Antibody Fv designs against a Nocardia ADF-H domain-containing protein

The binder covers a largely acidic surface of this Nocardia ADF-H domain-containing protein, where strands, short helical stretches and loops bring aspartates and glutamates together with a few arginines and hydrophobic side chains. All structures and binding effects described here are computed predictions, and none has been measured.

Target sequence: MHLSLDSAHGELDDFLADRVPNRYVRLRLRDEHTISPMDDGVAASFDDLLDDLPEAEACWVLVHFGYADSDGDRIIEPVILSWAPPAMRGSAGAQLVLGARDIALRLTEPVPQILLTRRMSHQDVAQFLRSRH

Starting antibody Fv: VH: DVQLQESGPSLVKPSQTLSLTCSVTGDSVTNYSWSWIRKFPGNRLEYMGYVSVRGNTNYNPSLKSRISITRDTSKNQYYLDLNSVTTEDTATYYCANRNGNYWGQGTLVTVSA VL: DIVLTQSPATLSVTPGNSVSLSCRASQSIGNLLHWYQQKSHESPRLLIKFASRLESGIPSRFSGSGSGTDFTLSINSVETEDFGMYFCQQALRVLFTFGGGTKLEIK

The predicted pose of the binder on its target:
């Protein structure tokens, strides 16, 4: 079963075209069948992204994540950050995985998914991404 | 669609506190960071500050400790309090989400004796 | 603080002609500059994000260019509905700043 991204094509195309660190798109489940955009922008920091995670809704944050690899080379790669508020953790997991799959299919490139918690730091995400190399 | 509406007094006396409300409809106040911006006579815009989804605040240093931005999630509203106003605080006040996609219509507040 | 300097302060144009509005930042802000339009008795309206990204619903006669410190908003074939104030805004810092604005008026 696939969720519709018809209302987000513009934002996703812009995201793919603008590969600048901390460029992001926030997406949410609008109904049982549709993923739609909440907003997009460029965050000043990863901590600023965390400060804006919704308190009452699950969402996906698509971001060009910038970090230094183990050799010190700068990497920018797209990442899907899946978020659920603590009150929704038990109920949102399957929808987050399904939606991230459909977002990645729309992007037509491999994009890692990370289940985000408010306690994760930029370094935690960077270390996860380094471990995939 | 998200809609924002400012409300509050149009006239405030010097030394009093200016208190404004932004009512949000079409989405939850808990989903976005929210800003107050003002436009002075002469068309100069000033970004006053914002409150993040987590409740963290950042205020323009020019307003020092006179400014407070707060939320009431049960009413789906957020607020501006500006203490100890002078005639220099006469402006049109706007509420907006931080990314600037949604703005209220603005409310003119005049500070006069 | 990042200071944005807009020029000219006032620009008079006959409808149908094209114009360019300038915004200069006091330090490099990459592409983190937004443009707003504000007509009389209306709220600001976001036109362009990230120097060149047209906001949804904005007519294609609007375009933006530049990076670093020098930015331009262009309007091809100005229409009567385009008259009003135009502001640039930097988004590099957590506290945004605005330029002083350019008034676009009928010649």
């Amino acid at each position: 079963m696939h969720l519709s991204l018809d209302s987000a094509h513009g934002e996703l195309d812009d995201f793919l075209a603008d590969r600048v660190p901390n460029r992001y798109v926030r997406l949410r489940l609008r109904d049982e069948h549709t993923i739609s955009p909440m907003d997009d922008g460029v965050a000043a920091s990863f901590d600023d992204l965390l400060d804006d995670l919704p308190e009452a809704e699950a969402c996906w944050v698509l971001v060009h994540f910038g970090y230094a690899d183990s050799d010190g080379d700068r990497i920018i790669e797209p990442v899907i950050l899946s978020w659920a508020p603590p009150a929704m953790r038990g109920s949102a997991g399957a929808q987050l995985v399904l939606g991230a799959r459909d977002i990645a299919l729309r992007l037509t490139e491999p994009v890692p998914q990370i289940l985000l918690t408010r306690r994760m730091s930029h370094q935690d995400v960077a270390q996860f991404l380094r471990s995939r190399h | 669609d998200v809609q924002l509406q400012e409300s509050g007094p149009s006239l405030v006396k010097p030394s009093q506190t200016l208190s404004l409300t932004c009512s949000v409809t079409g989405d939850s106040v808990t989903n976005y960071s929210w800003s107050w911006i003002r436009k002075f006579p002469g068309n100069r815009l000033e970004y006053m500050g914002y409150v993040s989804v987590r409740g963290n605040t950042n205020y323009n240093p020019s307003l020092k400790s006179r400014i407070s931005i707060t939320r009431d999630t049960s009413k789906n509203q957020y607020y501006l309090d500006l203490n100890s106003v002078t005639t220099e605080d006469t402006a049109t006040y706007y509420c907006a989400n931080r990314n600037g996609n949604y703005w209220g219509q603005g409310t003119l507040v005049t500070v006069s004796a | 603080d990042i200071v944005l300097t807009q020029s000219p302060a006032t620009l008079s144009v006959t409808p149908g002609n094209s114009v360019s509005l300038s915004c200069r930042a006091s330090q490099s802000i990459g592409n983190l500059l937004h443009w707003y339009q504000q007509k009389s008795h209306e709220s600001p309206r976001l036109l362009i994000k990230f120097a060149s990204r047209l906001e949804s619903g904005i007519p294609s006669r609007f375009s933006g260019s530049g990076s670093g410190t020098d930015f331009t908003l262009s309007i091809n074939s100005v229409e009567t509905e385009d008259f009003g104030m135009y502001f640039c805004q930097q988004a590099l810092r957590v506290l945004f700043t605005f330029g002083g604005g350019t008034k676009l008026e009928i010649k």

Binder residues are marked HC (heavy chain) or LC (light chain), and unmarked residues belong to the target. Numbering runs sequentially along each chain. Each design is built from, and compared with, the parent, meaning the best design so far.

What does HC Asn101→Arg do in CDR-H3? The design is predicted to bind about as well as the parent, which stays. The asparagine only grazes Asp39, while the longer arginine forms a salt bridge with Glu11. The charges match, but the cost of restraining a flexible side chain may cancel the benefit.

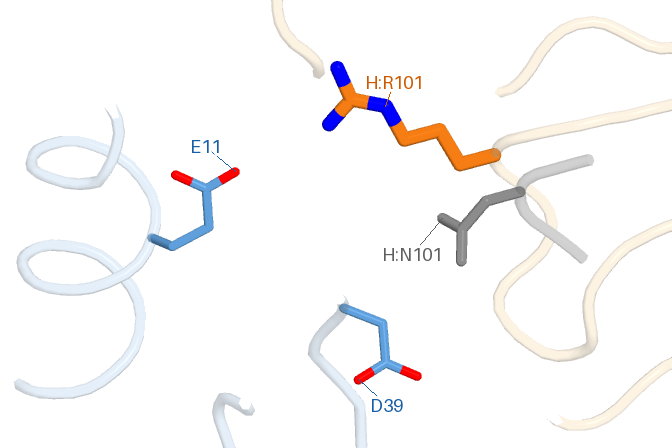
HC Asn101→Arg near target Glu11 and Asp39, with the old side chain gray, the new one orange and target residues blue. Dashes in these pictures mark polar contacts in a single prediction; the text goes by what most predictions agree on, which may be fewer bonds.

How does the pair HC Arg54→Asp/LC Asn31→His fare? It is predicted to bind much worse and is dropped. In the parent, HC Arg54 in CDR-H2 makes a backbone hydrogen bond with Asp51 and lies against both Asp51 and Arg118, while LC Asn31 in CDR-L1 brushes Asp18. The new design has no reliable modelled placement. An acid beside Asp51 is a plausible problem, but this pair cannot separate the two swaps.

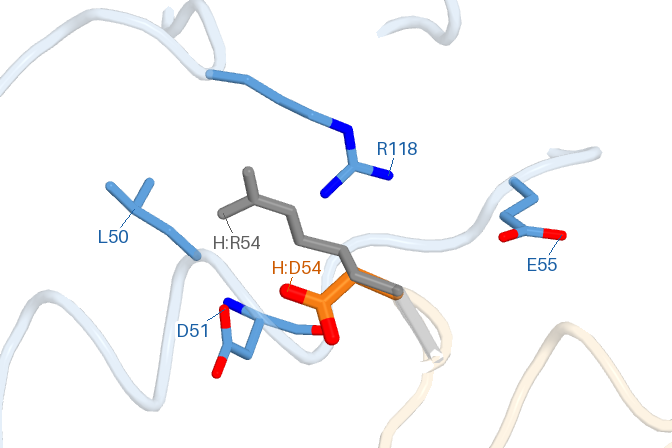
HC Arg54→Asp, laid onto the parent's pose, near target Leu50, Asp51, Glu55 and Arg118.

What about HC Asn99→Asp in CDR-H3? This design is predicted to bind worse, so the parent remains. The asparagine hydrogen-bonds to Tyr24, Asp39 and the backbone of Asp40, whereas aspartate merely rests against Asp39. Replacing the amide removes a hydrogen-bond donor and puts negative charge beside two acids, which probably explains the loss. HC Arg98 gains a hydrogen bond to Tyr24 and a salt bridge with Asp52, but these do not compensate.

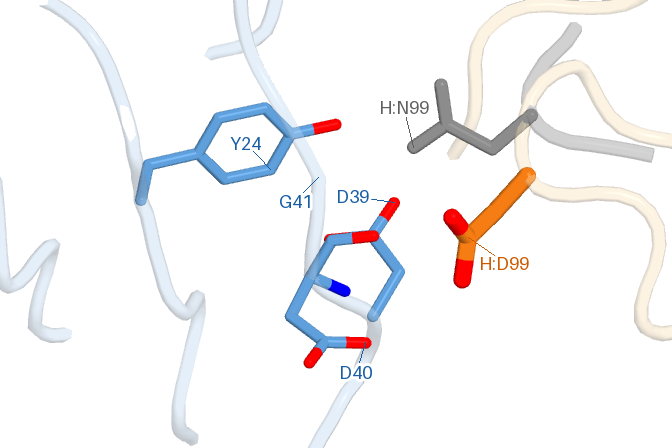
HC Asn99→Asp near target Tyr24, Asp39, Asp40 and Gly41.

What happens with HC Thr30→Leu in CDR-H1? The design is predicted to bind better and becomes the parent. Threonine sits against Glu55; leucine keeps that contact and adds a backbone-to-backbone hydrogen bond with it. Next door, HC Asn31 now touches Pro54 and hydrogen-bonds to the backbone of Ala56. Removing threonine's branch close to the main chain may let the two loops settle together.

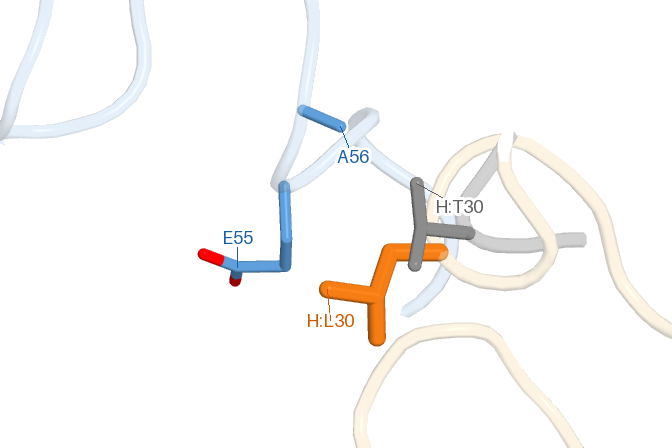
HC Thr30→Leu beside target Glu55 and Ala56.

How does LC Leu32→Trp affect CDR-L1? With this swap the Fv is predicted to bind far worse, and leucine is retained. The leucine makes a hydrophobic contact with Val42, but the tryptophan design finds no dependable position on the target. Its large, rigid ring system may be too bulky for this spot.

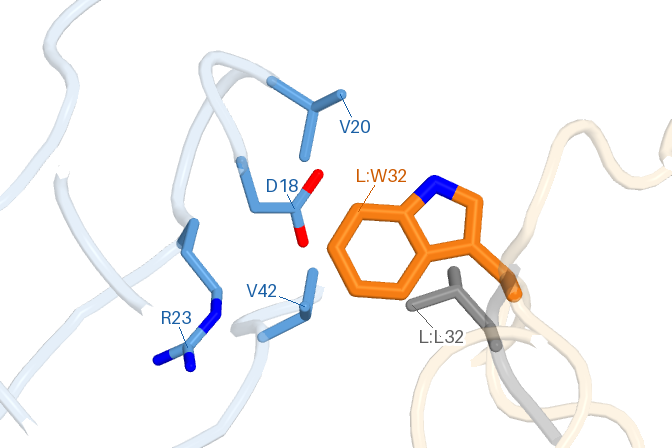
LC Leu32→Trp near target Asp18, Val20, Arg23 and Val42.

And HC Tyr32→Lys in CDR-H1? The design is predicted to bind much worse and is set aside. Tyrosine lies against Met38, a favorable pairing of an aromatic ring with a sulfur-containing side chain. With lysine, the modelled complex is too uncertain to read contacts from. Losing the ring and adding positive charge near Arg26 and Arg28 could both contribute.

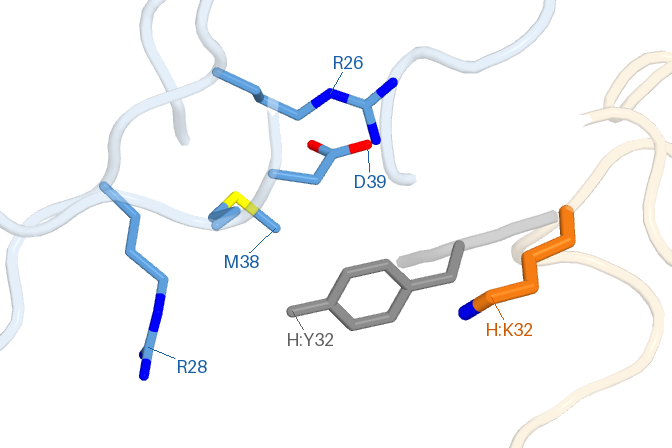
HC Tyr32→Lys near target Arg26, Arg28, Met38 and Asp39.

What comes of HC Gly100→Val in CDR-H3? It is predicted to bind better, making it the new parent. Neither residue touches the target consistently. Nearby, HC Arg98 gains a salt bridge with Asp52 and HC Tyr102 a hydrogen bond to the Met38 backbone, while hydrogen bonds from HC Val53 to Asp52 and from HC Asn99 to Asp39 disappear. These mixed changes leave the gain unexplained, although valine may help by restricting the loop's shape.

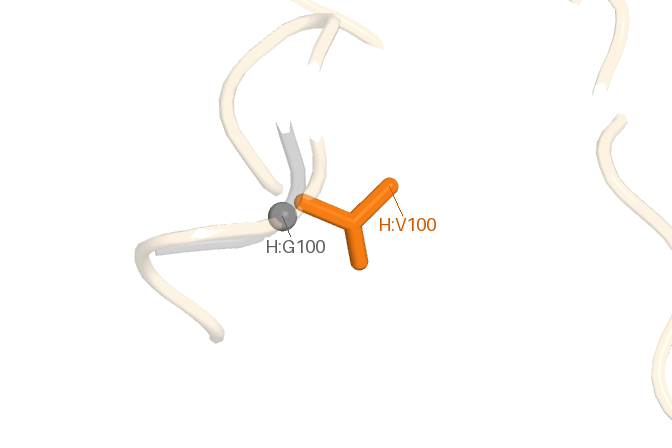
HC Gly100→Val, with no target residue close enough to draw.

Does HC Asn101→Arg behave differently in this parent? Again the design is predicted to bind about equally well, and it is not kept. Asparagine skims Asp39 and Asp40, while arginine rests on Asp39 and bridges to Glu11. HC Asn31 loses its backbone hydrogen bond to Arg26. In both backgrounds, reaching Glu11 brings no net predicted gain.

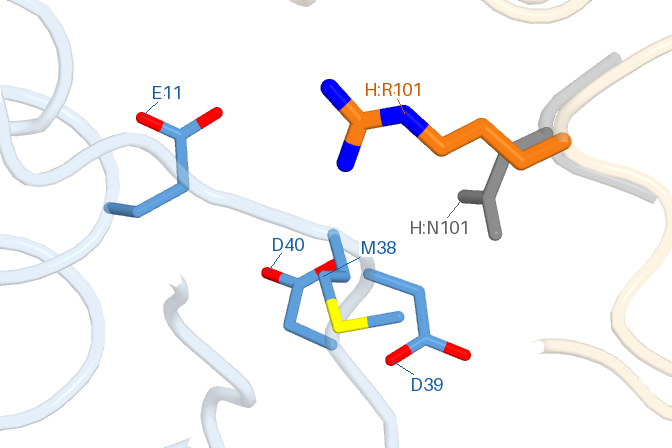
HC Asn101→Arg near target Glu11, Met38, Asp39 and Asp40.

What is the effect of LC Asn31→Ser? Predicted binding is essentially unchanged, so the parent stands. Asparagine now hydrogen-bonds to Asp18, which the shorter serine hardly reaches. LC Phe50 gains contact with Asp14, and HC Ser52 loses a hydrogen bond to Asp51. The bond to Asp18 appears dispensable.

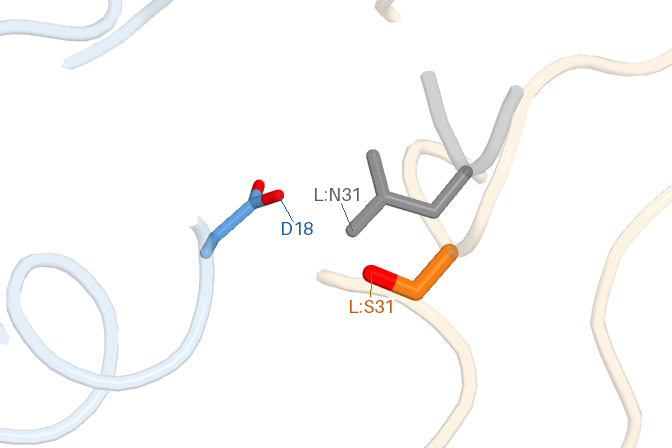
LC Asn31→Ser beside target Asp18.

How does HC Arg54→Asp do alone? It is predicted to bind far worse and is discarded. Arginine lies against Asp51 and Arg118. Aspartate escapes the like-charge pairing with Arg118 and makes a backbone hydrogen bond with Asp51, but its carboxylate sits close to both Asp51 and Glu55. HC Ser52 also loses its bond to Asp51. Repulsion from the acids probably dominates, and this swap could by itself account for the earlier pair's result.

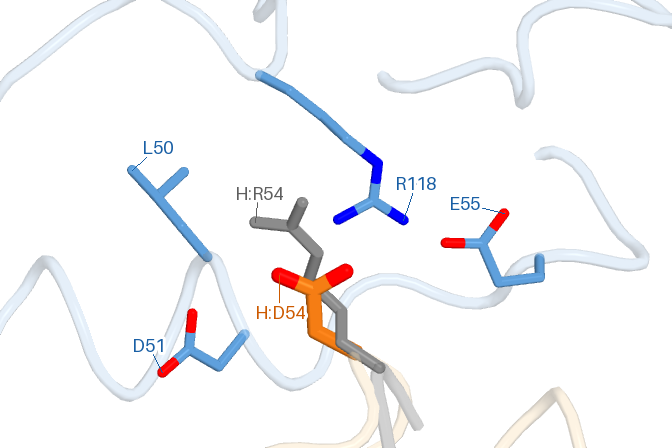
HC Arg54→Asp near target Leu50, Asp51, Glu55 and Arg118.

What follows from HC Leu30→Ser/LC Val94→Gln? The design is predicted to bind much like the parent and does not replace it. Serine preserves leucine's backbone hydrogen bond with Glu55, while at LC position 94, in CDR-L3, neither valine nor glutamine has a lasting target contact. Although the swaps come together, the result suggests that backbone fit matters more at HC position 30 than a hydrophobic side chain.

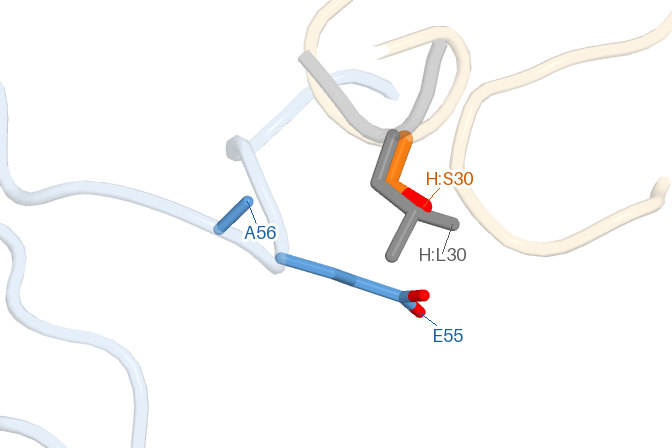
HC Leu30→Ser beside target Glu55 and Ala56.

What about LC Leu32→Val/LC Val94→Arg? This pair is predicted to bind better, and both swaps carry forward. The smaller valine at LC position 32 keeps the contact with Val42. At LC position 94, previously out of steady contact, arginine lies along Ala44 and forms a salt bridge with Asp48. The gain comes despite the loss of three heavy-chain bonds: HC Ser52 to Asp51, HC Arg98 to Asp52 and HC Tyr102 to Met38. The new salt bridge is a plausible contributor, but neither swap is tested alone.

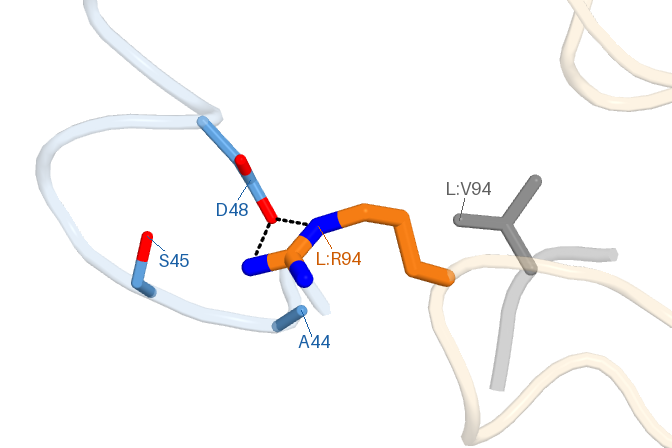
LC Val94→Arg near target Ala44, Ser45 and Asp48.

How does HC Arg98→Lys fare in CDR-H3? It is predicted to bind no better and no worse, so arginine stays. Lysine forms a salt bridge with Asp52, which arginine only just reaches in this parent. Both are positive, so the neighboring acid may suit them about equally.

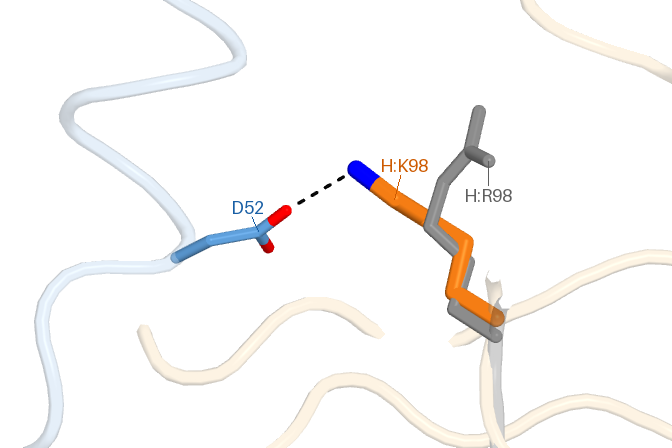
HC Arg98→Lys beside target Asp52.

Does HC Asn58→His in CDR-H2 make a difference? Predicted binding stays level, and the swap is not adopted. Neither side chain engages the target steadily, which fits the neutral result. LC Arg53 does pick up a hydrogen bond to the Asp14 backbone, with no evident benefit.

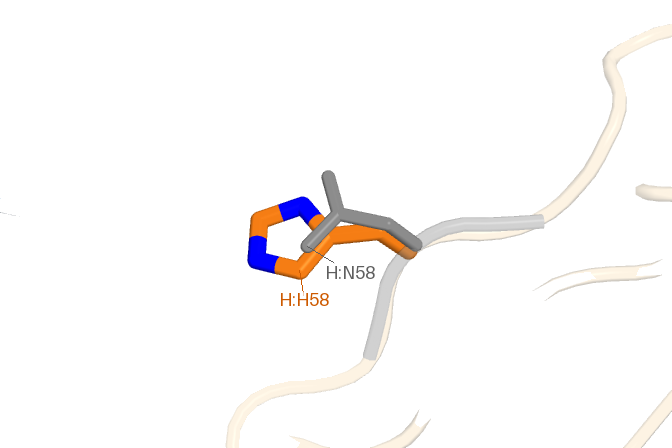
HC Asn58→His, with no target residue close enough to draw.

What happens with HC Val53→Ala/HC Arg98→Lys? The design is predicted to bind similarly, leaving the parent in place. In CDR-H2, valine touches Asp52, Leu53, Pro54 and Glu55; alanine keeps only Asp52, along with the backbone hydrogen bond to Asp51. Lysine again bridges to Asp52. HC Leu30, HC Asn31 and HC Asn56 gain contacts with Ala56, Glu57 and Asp51 respectively, while LC Arg94 leaves Ala44. Gains and losses may roughly balance.

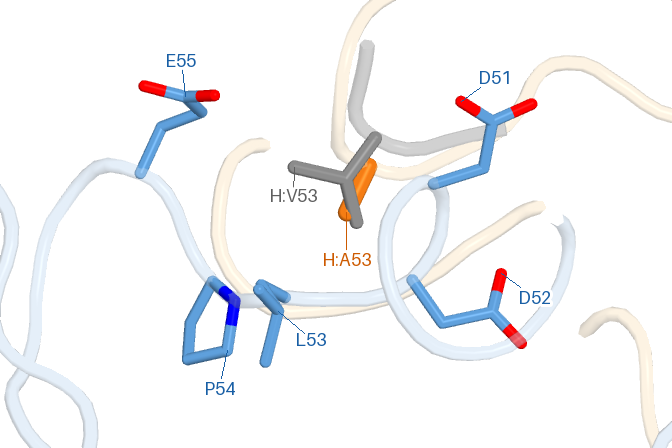
HC Val53→Ala near target Asp51, Asp52, Leu53, Pro54 and Glu55.

What does LC Leu95→Ile do in CDR-L3? It leaves predicted binding about where it was, and the parent is kept. The two side chains are similar in size and hydrophobicity, and neither has a regular target contact.

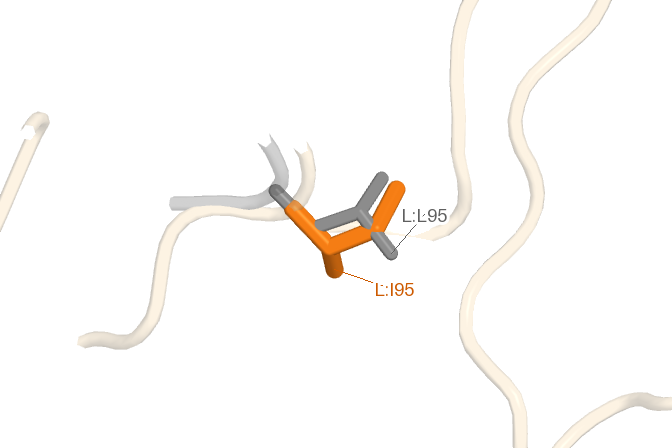
LC Leu95→Ile, with no target residue close enough to draw.

How does HC Val53→Ala do by itself? It is predicted to bind about as well as the parent, which remains. Alanine touches only Asp52, and this time the backbone bond to Asp51 is lost too. HC Asn31 loses its bond to Arg26 and LC Arg94 its contact with Ala44. However, HC Ser33 gains a backbone hydrogen bond to Asp52, HC Leu30 meets Ala56 and HC Asn56 settles against Asp51. The neighbors seem able to make up for the smaller side chain.

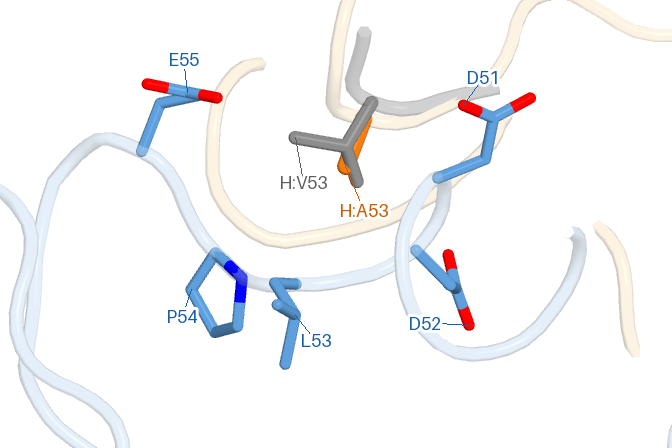
HC Val53→Ala alone, near target Asp51, Asp52, Leu53, Pro54 and Glu55.

The best design overall carries HC Thr30→Leu/HC Gly100→Val/LC Leu32→Val/LC Val94→Arg. It is predicted to bind far better than the starting Fv, with a confidently modelled interface.

Its sequence: VH: DVQLQESGPSLVKPSQTLSLTCSVTGDSVLNYSWSWIRKFPGNRLEYMGYVSVRGNTNYNPSLKSRISITRDTSKNQYYLDLNSVTTEDTATYYCANRNVNYWGQGTLVTVSA VL: DIVLTQSPATLSVTPGNSVSLSCRASQSIGNVLHWYQQKSHESPRLLIKFASRLESGIPSRFSGSGSGTDFTLSINSVETEDFGMYFCQQALRRLFTFGGGTKLEIK

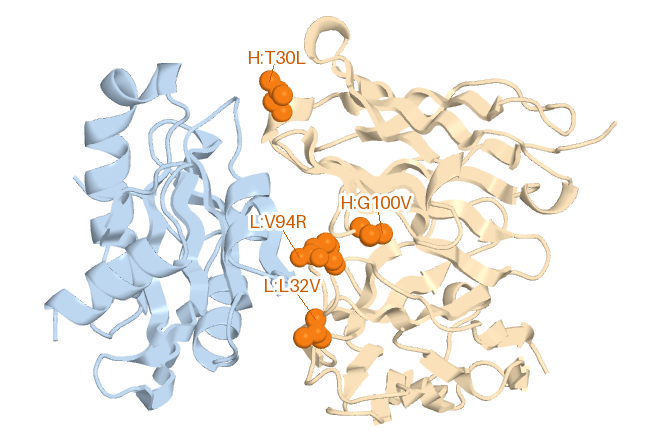
The whole final complex, with the target pale blue, the binder pale orange and side chains that differ from the start as orange spheres.

So what does this target want from a binder? On the heavy chain, the predictions favor an aromatic HC Tyr32 against Met38, a neutral amide at HC Asn99 bonding to Tyr24, Asp39 and Asp40, and arginine over aspartate at HC position 54 beside Asp51. They also favor a backbone hydrogen bond from HC position 30 to Glu55, which leucine and serine both allow, and valine over glycine at HC position 100.

On the light chain, they favor a modest aliphatic side chain at LC position 32 against Val42, together with LC Arg94 reaching Asp48. Salt bridges from HC Asp27 to Arg28, LC Lys49 to Asp40 and LC Arg53 to Asp14, and the contact of LC Phe50 with Arg23 and Gly41, appear in both the starting and best models, though no swap tests them.

The predictions argue against acids at HC positions 54 and 99, lysine at HC position 32 and tryptophan at LC position 32. Even on this acidic surface, an extra salt bridge is no guarantee of better predicted binding, as those to Glu11 and Asp52 show.